The binder covers a mostly helical surface of its target, a uracil-DNA glycosylase-like domain-containing protein from Pseudomonadota, where a nonpolar patch lies among charged side chains and loops. All structures and binding effects here are inferred by computation, not observed.

Target sequence: MLENLEKRMTQCRLCAGTLSKYGVVPRPIFSGGAEHPVFLLGQAPGITEYEKNAPFQGGAGQSIKALFKTCGLDDFDRLVYQTSVTKCFPGRRKNSSTDRMPSVGEVANCLPFLEKQMKIVSPKLLVCLGGLSWKAFLKLKETDEPGYCLAEIGITKPSEVKVPDVVGRQFKWRSTIVLPMIHPAGSANGARAQYPNHDRDSKLLLKDLLSRVGMHGL

Starting minibinder, 69 residues: QPSSFPETLEEYKEAVAELKADGGKVDFSDADSPEEAEENRQLLEELIAAVEADEELSPPAGRFLWWYL

This is the structural model for those sequences.
């Protein structure tokens, strides 16, 4: 099941038209392989992931891997399924050297893959890095379990969720524990500075949850 | 097996009706630029109009609509 999904993701070219405007070709990026107890969800591949054709290779990827190691998880590639909401590098912004965020159209093209990855991998822990990641999770959970996540956070719509509503808390989706976190990239430095207690609490939860994975082999 | 996404015109019509009952407010601040936000707003208006005119949406267009609901 996962192998067939990964083949379809690898062959996907749905975003070719939009990506061509930025001089990039579709190159879907995710970790492959067997079941993993931890699912790490980023927003989109960056230029480093694109050039290396592998997930979590850039500065933000190095930061999150270092954090996981500090939390006691040493065998990252064996224990962590690595992907992003959109699988393809969206290109660079024309007015700067920064990576573009994927468009909603690109997200809409790619979301069925994320839904299937989450359901097939069925992790013990889902870590959502950044606003696009936890919004995608909340939208999929609300569709799968209507009314559930909104009641837990006192919000009427997933689109209205902000950092303090979710970061520093854990949620449940089916048998999976879900941990929203502020993205490790430098572009999120403002959010970390604005919500230092939520950022700290999310890292404390990560340490606790990852220590359980390391001890019990989920 | 049924998809977790809305897929039928009837489901889209329900979602549009709920949005309008809630005042029709949509947040486009997740766009990467003001130009993208305006493009998203225009496309969403077109998709809402199509649904209200009983037009079928492609699956990607339906998910675009759903993302804002």
């Amino acid at each position: 099941m996962l192998e067939n999904l990964e083949k379809r993701m690898t062959q996907c070219r749905l975003c070719a038209g939009t990506l061509s405007k930025y001089g990039v070709v579709p190159r879907p990026i995710f970790s492959g392989g067997a079941e993993h107890p931890v699912f790490l969800l980023g927003q989109a591949p960056g230029i480093t992931e694109y050039e290396k054709n592998a997930p979590f290779q850039g500065g933000a990827g190095q930061s999150i891997k270092a954090l996981f190691k500090t939390c006691g998880l040493d065998d990252f590639d064996r224990l962590v399924y690595q992907t992003s909401v959109t699988k393809c590098f969206p290109g660079r912004r024309k007015n700067s050297s920064t990576d573009r965020m994927p468009s909603v159209g690109e997200v809409a093209n790619c979301l069925p893959f994320l839904e299937k990855q989450m359901k097939i991998v069925s992790p013990k822990l889902l870590v959502c890095l950044g606003g696009l990641s936890w919004k995608a999770f909340l939208k999929l959970k609300e569709t799968d379990e209507p009314g559930y996540c909104l009641a837990e956070i006192g919000i009427t719509k997933p689109s209205e969720v902000k950092v303090p509503d979710v970061v520093g808390r854990q949620f449940k989706w089916r048998s999976t524990i879900v941990l929203p976190m502020i993205h490790p990239a430098g572009s999120a430095n403002g959010a970390r500075a604005q919500y230092p207690n939520h950022d700290r609490d999310s890292k404390l939860l990560l340490k606790d949850l990852l220590s359980r994975v390391g001890m019990h082999g989920l | 097996q049924p998809s977790s996404f809305p897929e039928t015109l009837e489901e889209y019509k329900e979602a549009v009706a709920e949005l309008k009952a809630d005042g029709g407010k949509v947040d486009f601040s997740d766009a990467d630029s003001p130009e993208e936000a305006e493009e998203n707003r225009q496309l969403l208006e077109e998709l809402i109009a199509a649904v209200e005119a009983d037009e079928e949406l492609s699956p990607p267009a339906g998910r675009f609509l759903w993302w804002y609901l």

The binder's third helix lays Trp67 against target Val104, Val107, Leu111, Leu132, Lys135, Ala136 and Lys139. Binder Phe5 covers the neighbouring surface, while aspartates pair with the target's basic residues. This design is the first baseline, and every change is made to the binder.

## Candidate 1

In this model, Leu19 to Trp with Glu36 to Gln appears to leave the binder worse at binding the target. Position 19, in the first helix, only grazes target Lys157 with either side chain. In the second helix, Glu36 rests against target Ser103, which Gln hardly reaches. That loosening may contribute, but neither change is isolated. The baseline stays.

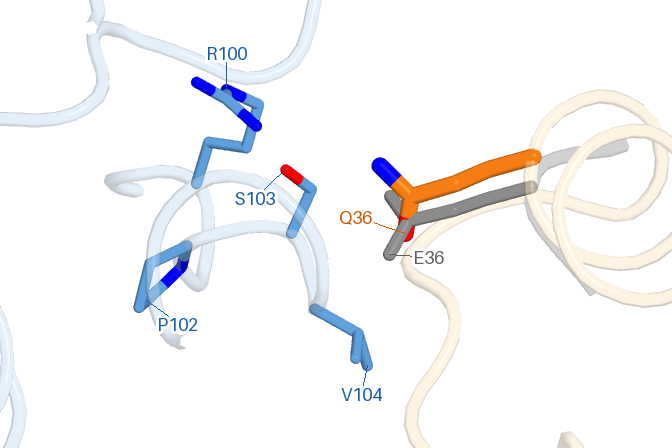
Glu36 to Gln, with the old side chain gray, the new one orange, and target Arg100, Pro102, Ser103 and Val104 blue. Only one of the repeated predictions is pictured each time, with dashes for its possible hydrogen bonds; the text counts only contacts that most of the models share.

## Candidate 2

If the binder takes on Ser4 to Pro and Phe5 to Asp, its engagement will likely be severely impaired. In the baseline's N-terminal loop, Ser4 hydrogen-bonds to target Glu115 and Lys119, and Phe5 covers target Leu111, Pro112, Glu115 and Leu140. The candidate cannot be placed reliably and is dropped. Proline lacks serine's hydrogen-bond donors, and a carboxylate probably suits neither the leucines nor the glutamate.

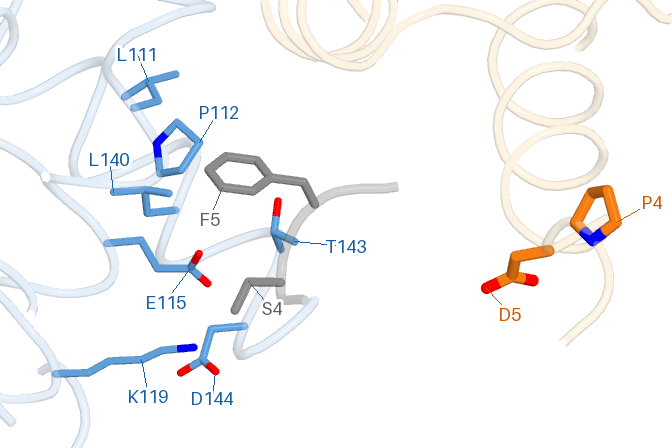
Phe5 to Asp and Ser4 to Pro, overlaid on the earlier pose near target Leu111, Glu115, Lys119 and Leu140.

## Candidate 3

The binder bearing Leu19 to Phe and Arg63 to Met is predicted to engage the target far less tightly than the baseline does. Leu19 is peripheral, but Arg63, in the third helix, lies along target Ala108 and Pro112 and hydrogen-bonds to the Ala108 backbone. Methionine's side chain cannot donate that bond, which may be why no dependable complex emerges. Neither change is kept.

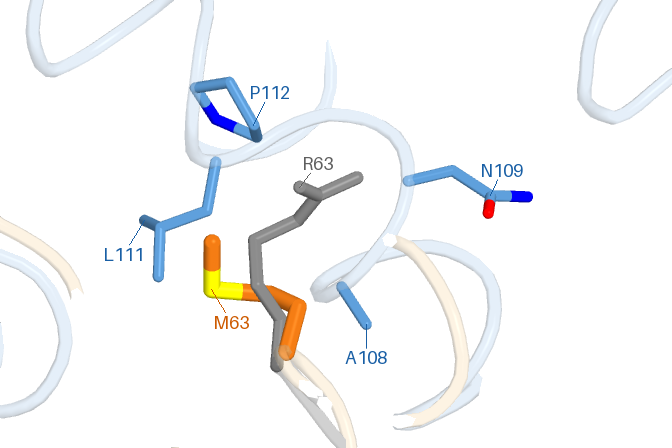
Arg63 to Met beside target Ala108, Asn109, Leu111 and Pro112.

## Candidate 4

For Ser4 to His with Tyr68 to Met, the prediction is binding much like the baseline's. His4 keeps its backbone bond to target Glu115, trading serine's side-chain bonds for contact with target Thr143 and Asp144. Met68, in the third helix, meets target Val104 as Tyr does. Binder Asn40 also reaches Val104, while binder Asp30 loses its salt bridge to target Lys135. Gains and losses may cancel, and the baseline stands.

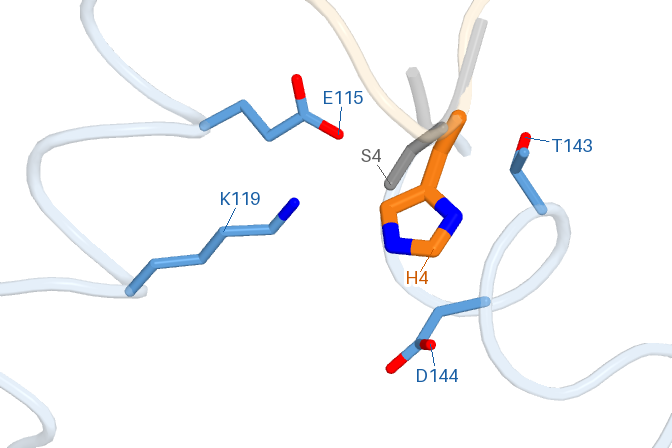
Ser4 to His among target Glu115, Lys119, Thr143 and Asp144.

## Candidate 5

Relative to the baseline, Leu19 to Gly with Asp22 to Asn makes the modelled interaction weaker. Asp22, in the first helix, forms a salt bridge with target Lys157, which neutral Asn only brushes. Gly19 has no lasting contact and may loosen the helix, and binder Ser4 loses its bond to target Lys119. Any of these could matter. The pair is set aside.

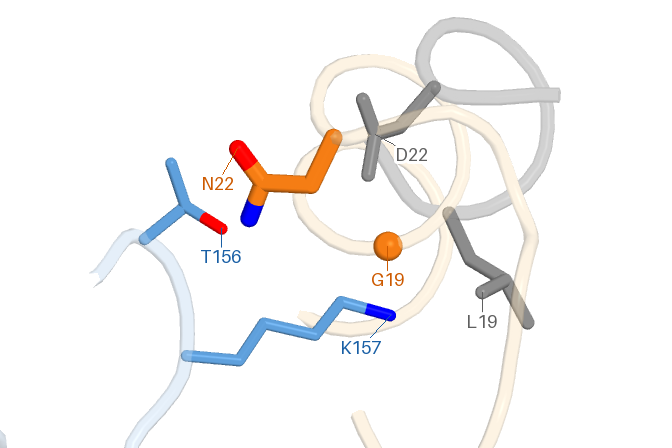
Asp22 to Asn and Leu19 to Gly near target Thr156 and Lys157.

## Candidate 6

Evaluating Asp32 to Val with Glu36 to Asp suggests much poorer predicted binding. Binder loop residue Asp32 pairs with target Arg93 and hydrogen-bonds to the target Met101 backbone. Valine's side chain can do neither, and the shorter Asp36 may miss target Ser103, though the candidate's placement is too uncertain to tell. The baseline holds.

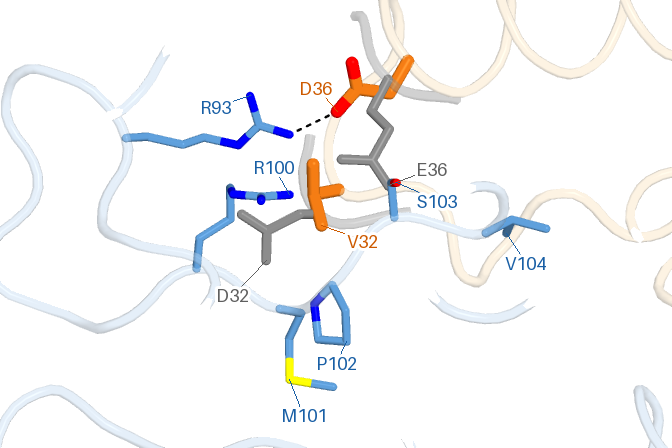
Asp32 to Val and Glu36 to Asp beside target Arg93, Met101 and Ser103.

## Candidate 7

In this model, Ser4 to Ala with Phe5 to Pro appears to leave the binder far worse at binding. No reliable arrangement is found. Alanine lacks the hydroxyl that bonds to target Glu115 and Lys119, and proline probably constrains the loop while covering less of target Leu111 and Leu140. Both changes are discarded.

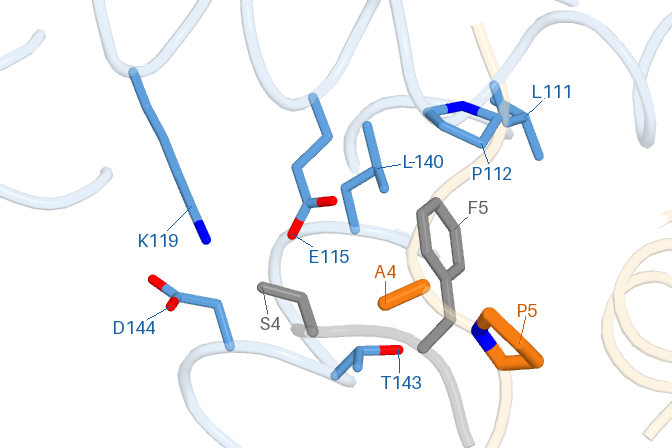
Phe5 to Pro and Ser4 to Ala, overlaid on the earlier pose near target Leu111, Pro112, Glu115 and Lys119.

## Candidate 8

If the binder takes on Asp30 to Tyr and Arg63 to Phe, its engagement is expected to be greatly impaired. The rings remove the loop charge that pairs with target Lys135 and the donor to the target Ala108 backbone, and the binder has no trustworthy placement. Candidate 4 tolerates losing that salt bridge, so Arg63 is the likelier cause, although Tyr30's bulk could also matter. The baseline stays.

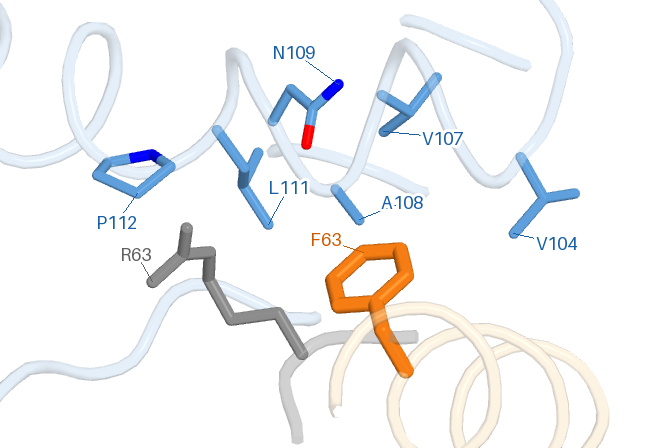
Arg63 to Phe near target Val104, Ala108 and Pro112.

## Candidate 9

The binder bearing Phe5 to Leu and Tyr68 to Leu is predicted to engage the target more tightly than the baseline does. Leu5 retains phenylalanine's partners and Leu68 still meets target Val104, so neither site seems to need a ring. Binder Pro2 gains a backbone hydrogen bond to target Lys119, and binder Ser3 bonds to target Glu115, while the Asp30 salt bridge disappears. The smaller leucines may let the binder settle better. This pair enters the baseline.

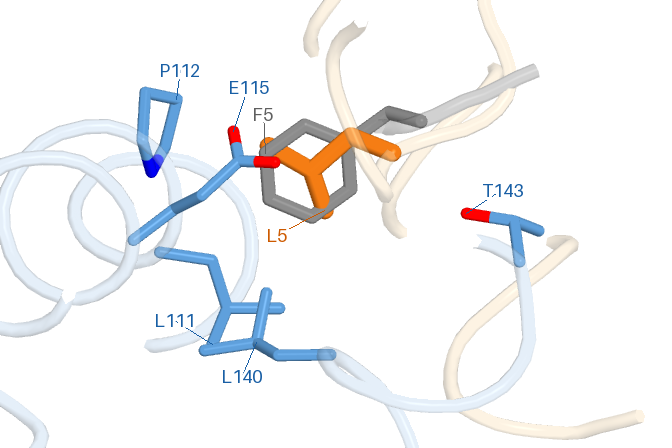
Phe5 to Leu against target Leu111, Pro112, Glu115 and Leu140.

## Candidate 10

For Asp22 to Asn with Asp30 to Gln, the prediction is far looser binding. Asp30 now has no persistent contact, while Asp22 still pairs with target Lys157, despite the like charge of target Glu160 nearby. Losing that pairing is a plausible cause, as in candidate 5, but there is no credible complex to confirm it. The candidate is dropped.

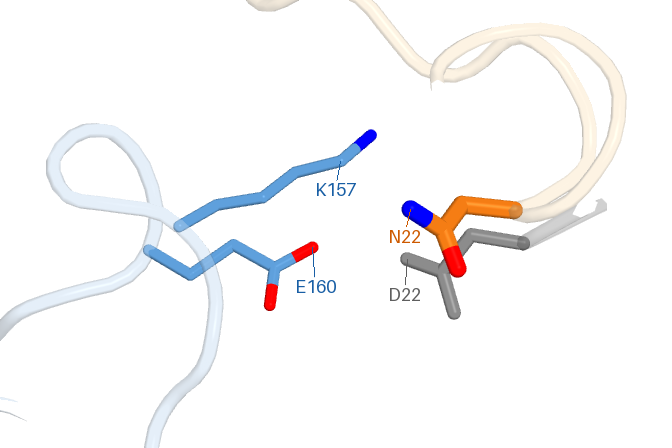
Asp22 to Asn beside target Lys157 and Glu160.

## Candidate 11

Relative to the baseline, Ser4 to His with Trp67 to Tyr makes the computed interaction much weaker. The bound geometry becomes uncertain. His4, by target Glu115, is tolerated in candidate 4, so suspicion falls on Tyr67, whose smaller ring probably cannot span the target patch from Val104 to Leu132 and Ala136. Neither change carries forward.

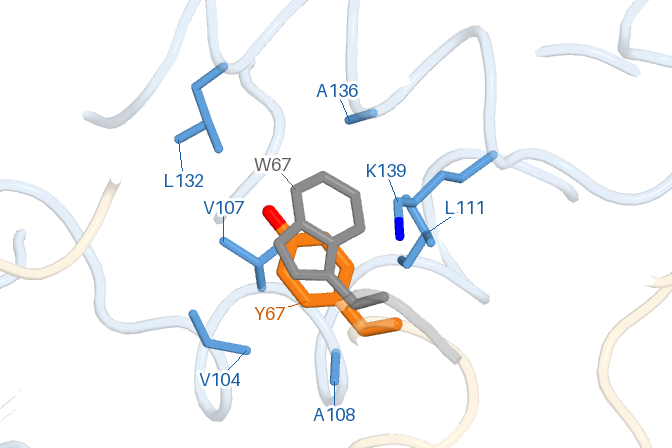
Trp67 to Tyr among target Val104, Val107, Leu111, Leu132 and Ala136.

## Candidate 12

Evaluating Glu18 to Arg with Lys25 to Arg suggests better predicted binding. Neither original residue holds a contact, nor does Arg18 in the first helix. Arg25, in a loop, bonds through its backbone to target Lys157 and forms a salt bridge with target Glu160, while binder Asn40 meets target Val104. The contacts point toward Arg25, but the charge reversal at 18 may help too. Both join the baseline.

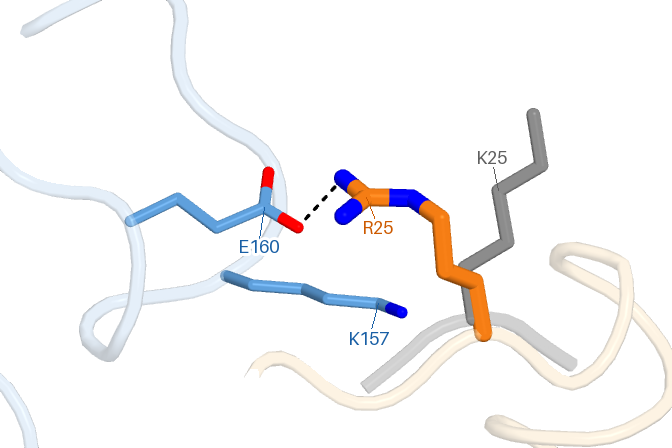
Lys25 to Arg beside target Lys157 and Glu160.

## Candidate 13

In this model, Asp30 to Gln with Glu46 to Ala appears to leave the binder better at binding. Where Asp30 only skims target Ser159, the longer, neutral Gln hydrogen-bonds to the target Pro102 backbone and leans on target Val104. Position 46, in the second helix, stays off the interface. Binder Asp32 gains a bond to target Tyr22 but no longer nestles against target Arg93, and binder Glu36 and Asn40 lose their packing. Glutamine's reach and amide donor plausibly help, and both changes are kept.

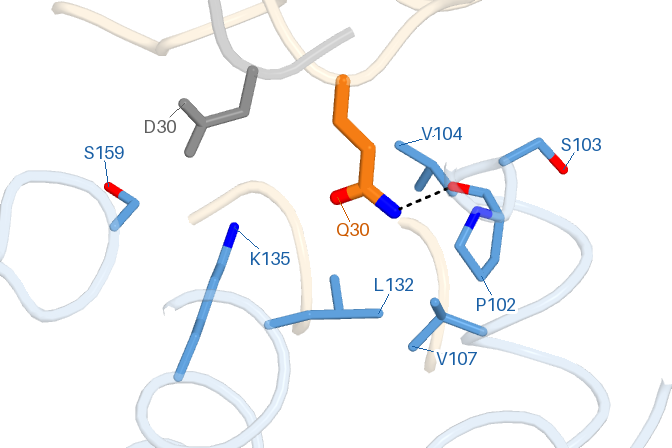
Asp30 to Gln near target Pro102, Val104, Lys135 and Ser159.

## Candidate 14

If the binder takes on Leu19 to Asp and Arg25 to Asp, its engagement is expected to be sharply impaired. Asp19 gains a salt bridge to target Lys157, and Asp25 keeps the backbone bond to it. Binder Ser4 gains a bond to target Glu115 but leaves target Leu140, and binder Pro2 and Asp32 lose their bonds to target Lys119 and Tyr22, respectively. Local contacts do not explain so large a drop, though repulsion from target Glu160 is possible. The baseline stands.

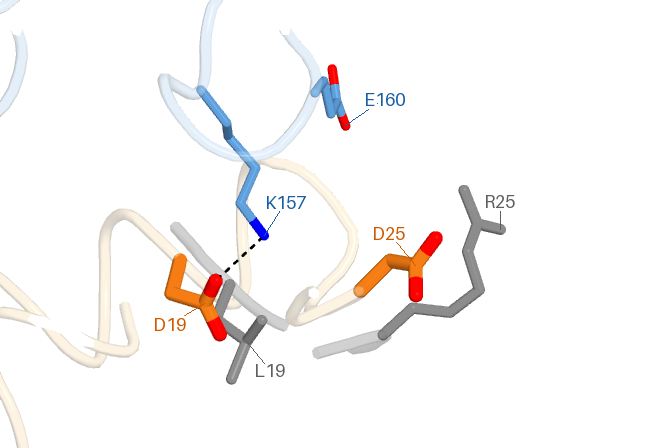
Arg25 to Asp and Leu19 to Asp near target Lys157 and Glu160.

## Candidate 15

The binder bearing Arg25 to Asn and Leu69 to Phe is predicted to engage the target far less tightly than the baseline does. Asn25 loses the bond to target Lys157, and C-terminal Phe69, like Leu, only grazes target Lys139 and Ser159, now also Pro158. Binder Ser4 and Asp32 lose packing against target Glu115 and Tyr22, respectively, suggesting a wider loosening. The pair is not kept.

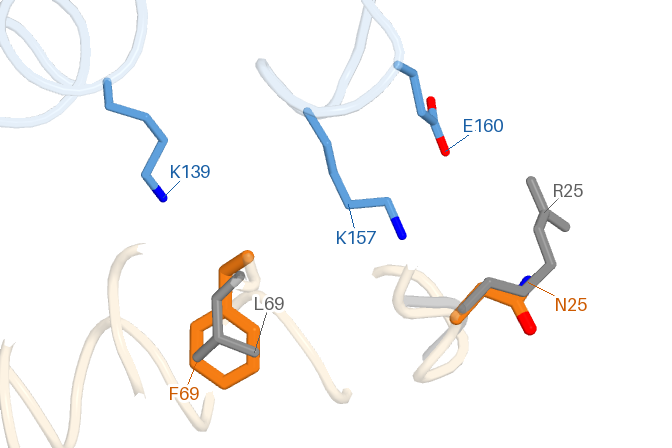
Leu69 to Phe and Arg25 to Asn near target Lys139, Lys157 and Glu160.

## What the predictions favor

Candidate 13 is the best overall, with far better predicted binding than the start. It carries Leu5, Arg18, Arg25, Gln30, Ala46 and Leu68.

Final sequence: QPSSLPETLEEYKEAVARLKADGGRVDFSQADSPEEAEENRQLLEALIAAVEADEELSPPAGRFLWWLL

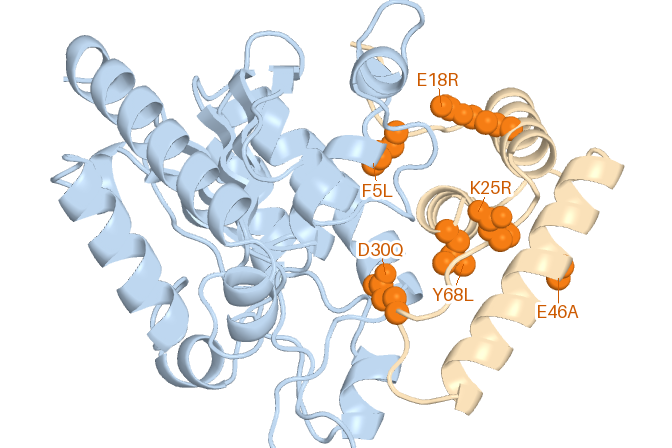
The final complex, with the target pale blue, the binder pale orange, and side chains that differ from the start as orange spheres.

The predictions favor a nonpolar binder centre: Trp67 across the target's patch, Phe64 and Leu68 on target Val104, Trp66 on target Lys139, and Leu5 on target Leu111 and Pro112. Beside it, they favor hydrogen bonds from binder Arg63 and Gln30 to the target backbone, and from binder positions 2 to 4 to target Glu115 and Lys119.

At the rim, they favor binder aspartates at 22 and 32, near target Lys157 and Arg93, and arginines at 18 and 25. In the final model binder Arg18 pairs with target Asp144, but the Asp22 and Arg25 salt bridges are absent, so those particular pairings are less certain.

They disfavor proline or an acid at binder position 5, a smaller ring at 67, nonpolar replacements at 32 or 63, Asn at 22, and Asp or Asn at 25. Every candidate that replaces Leu19 also fares worse, despite its slight contact. All changes come in pairs, so each single-position preference remains an inference.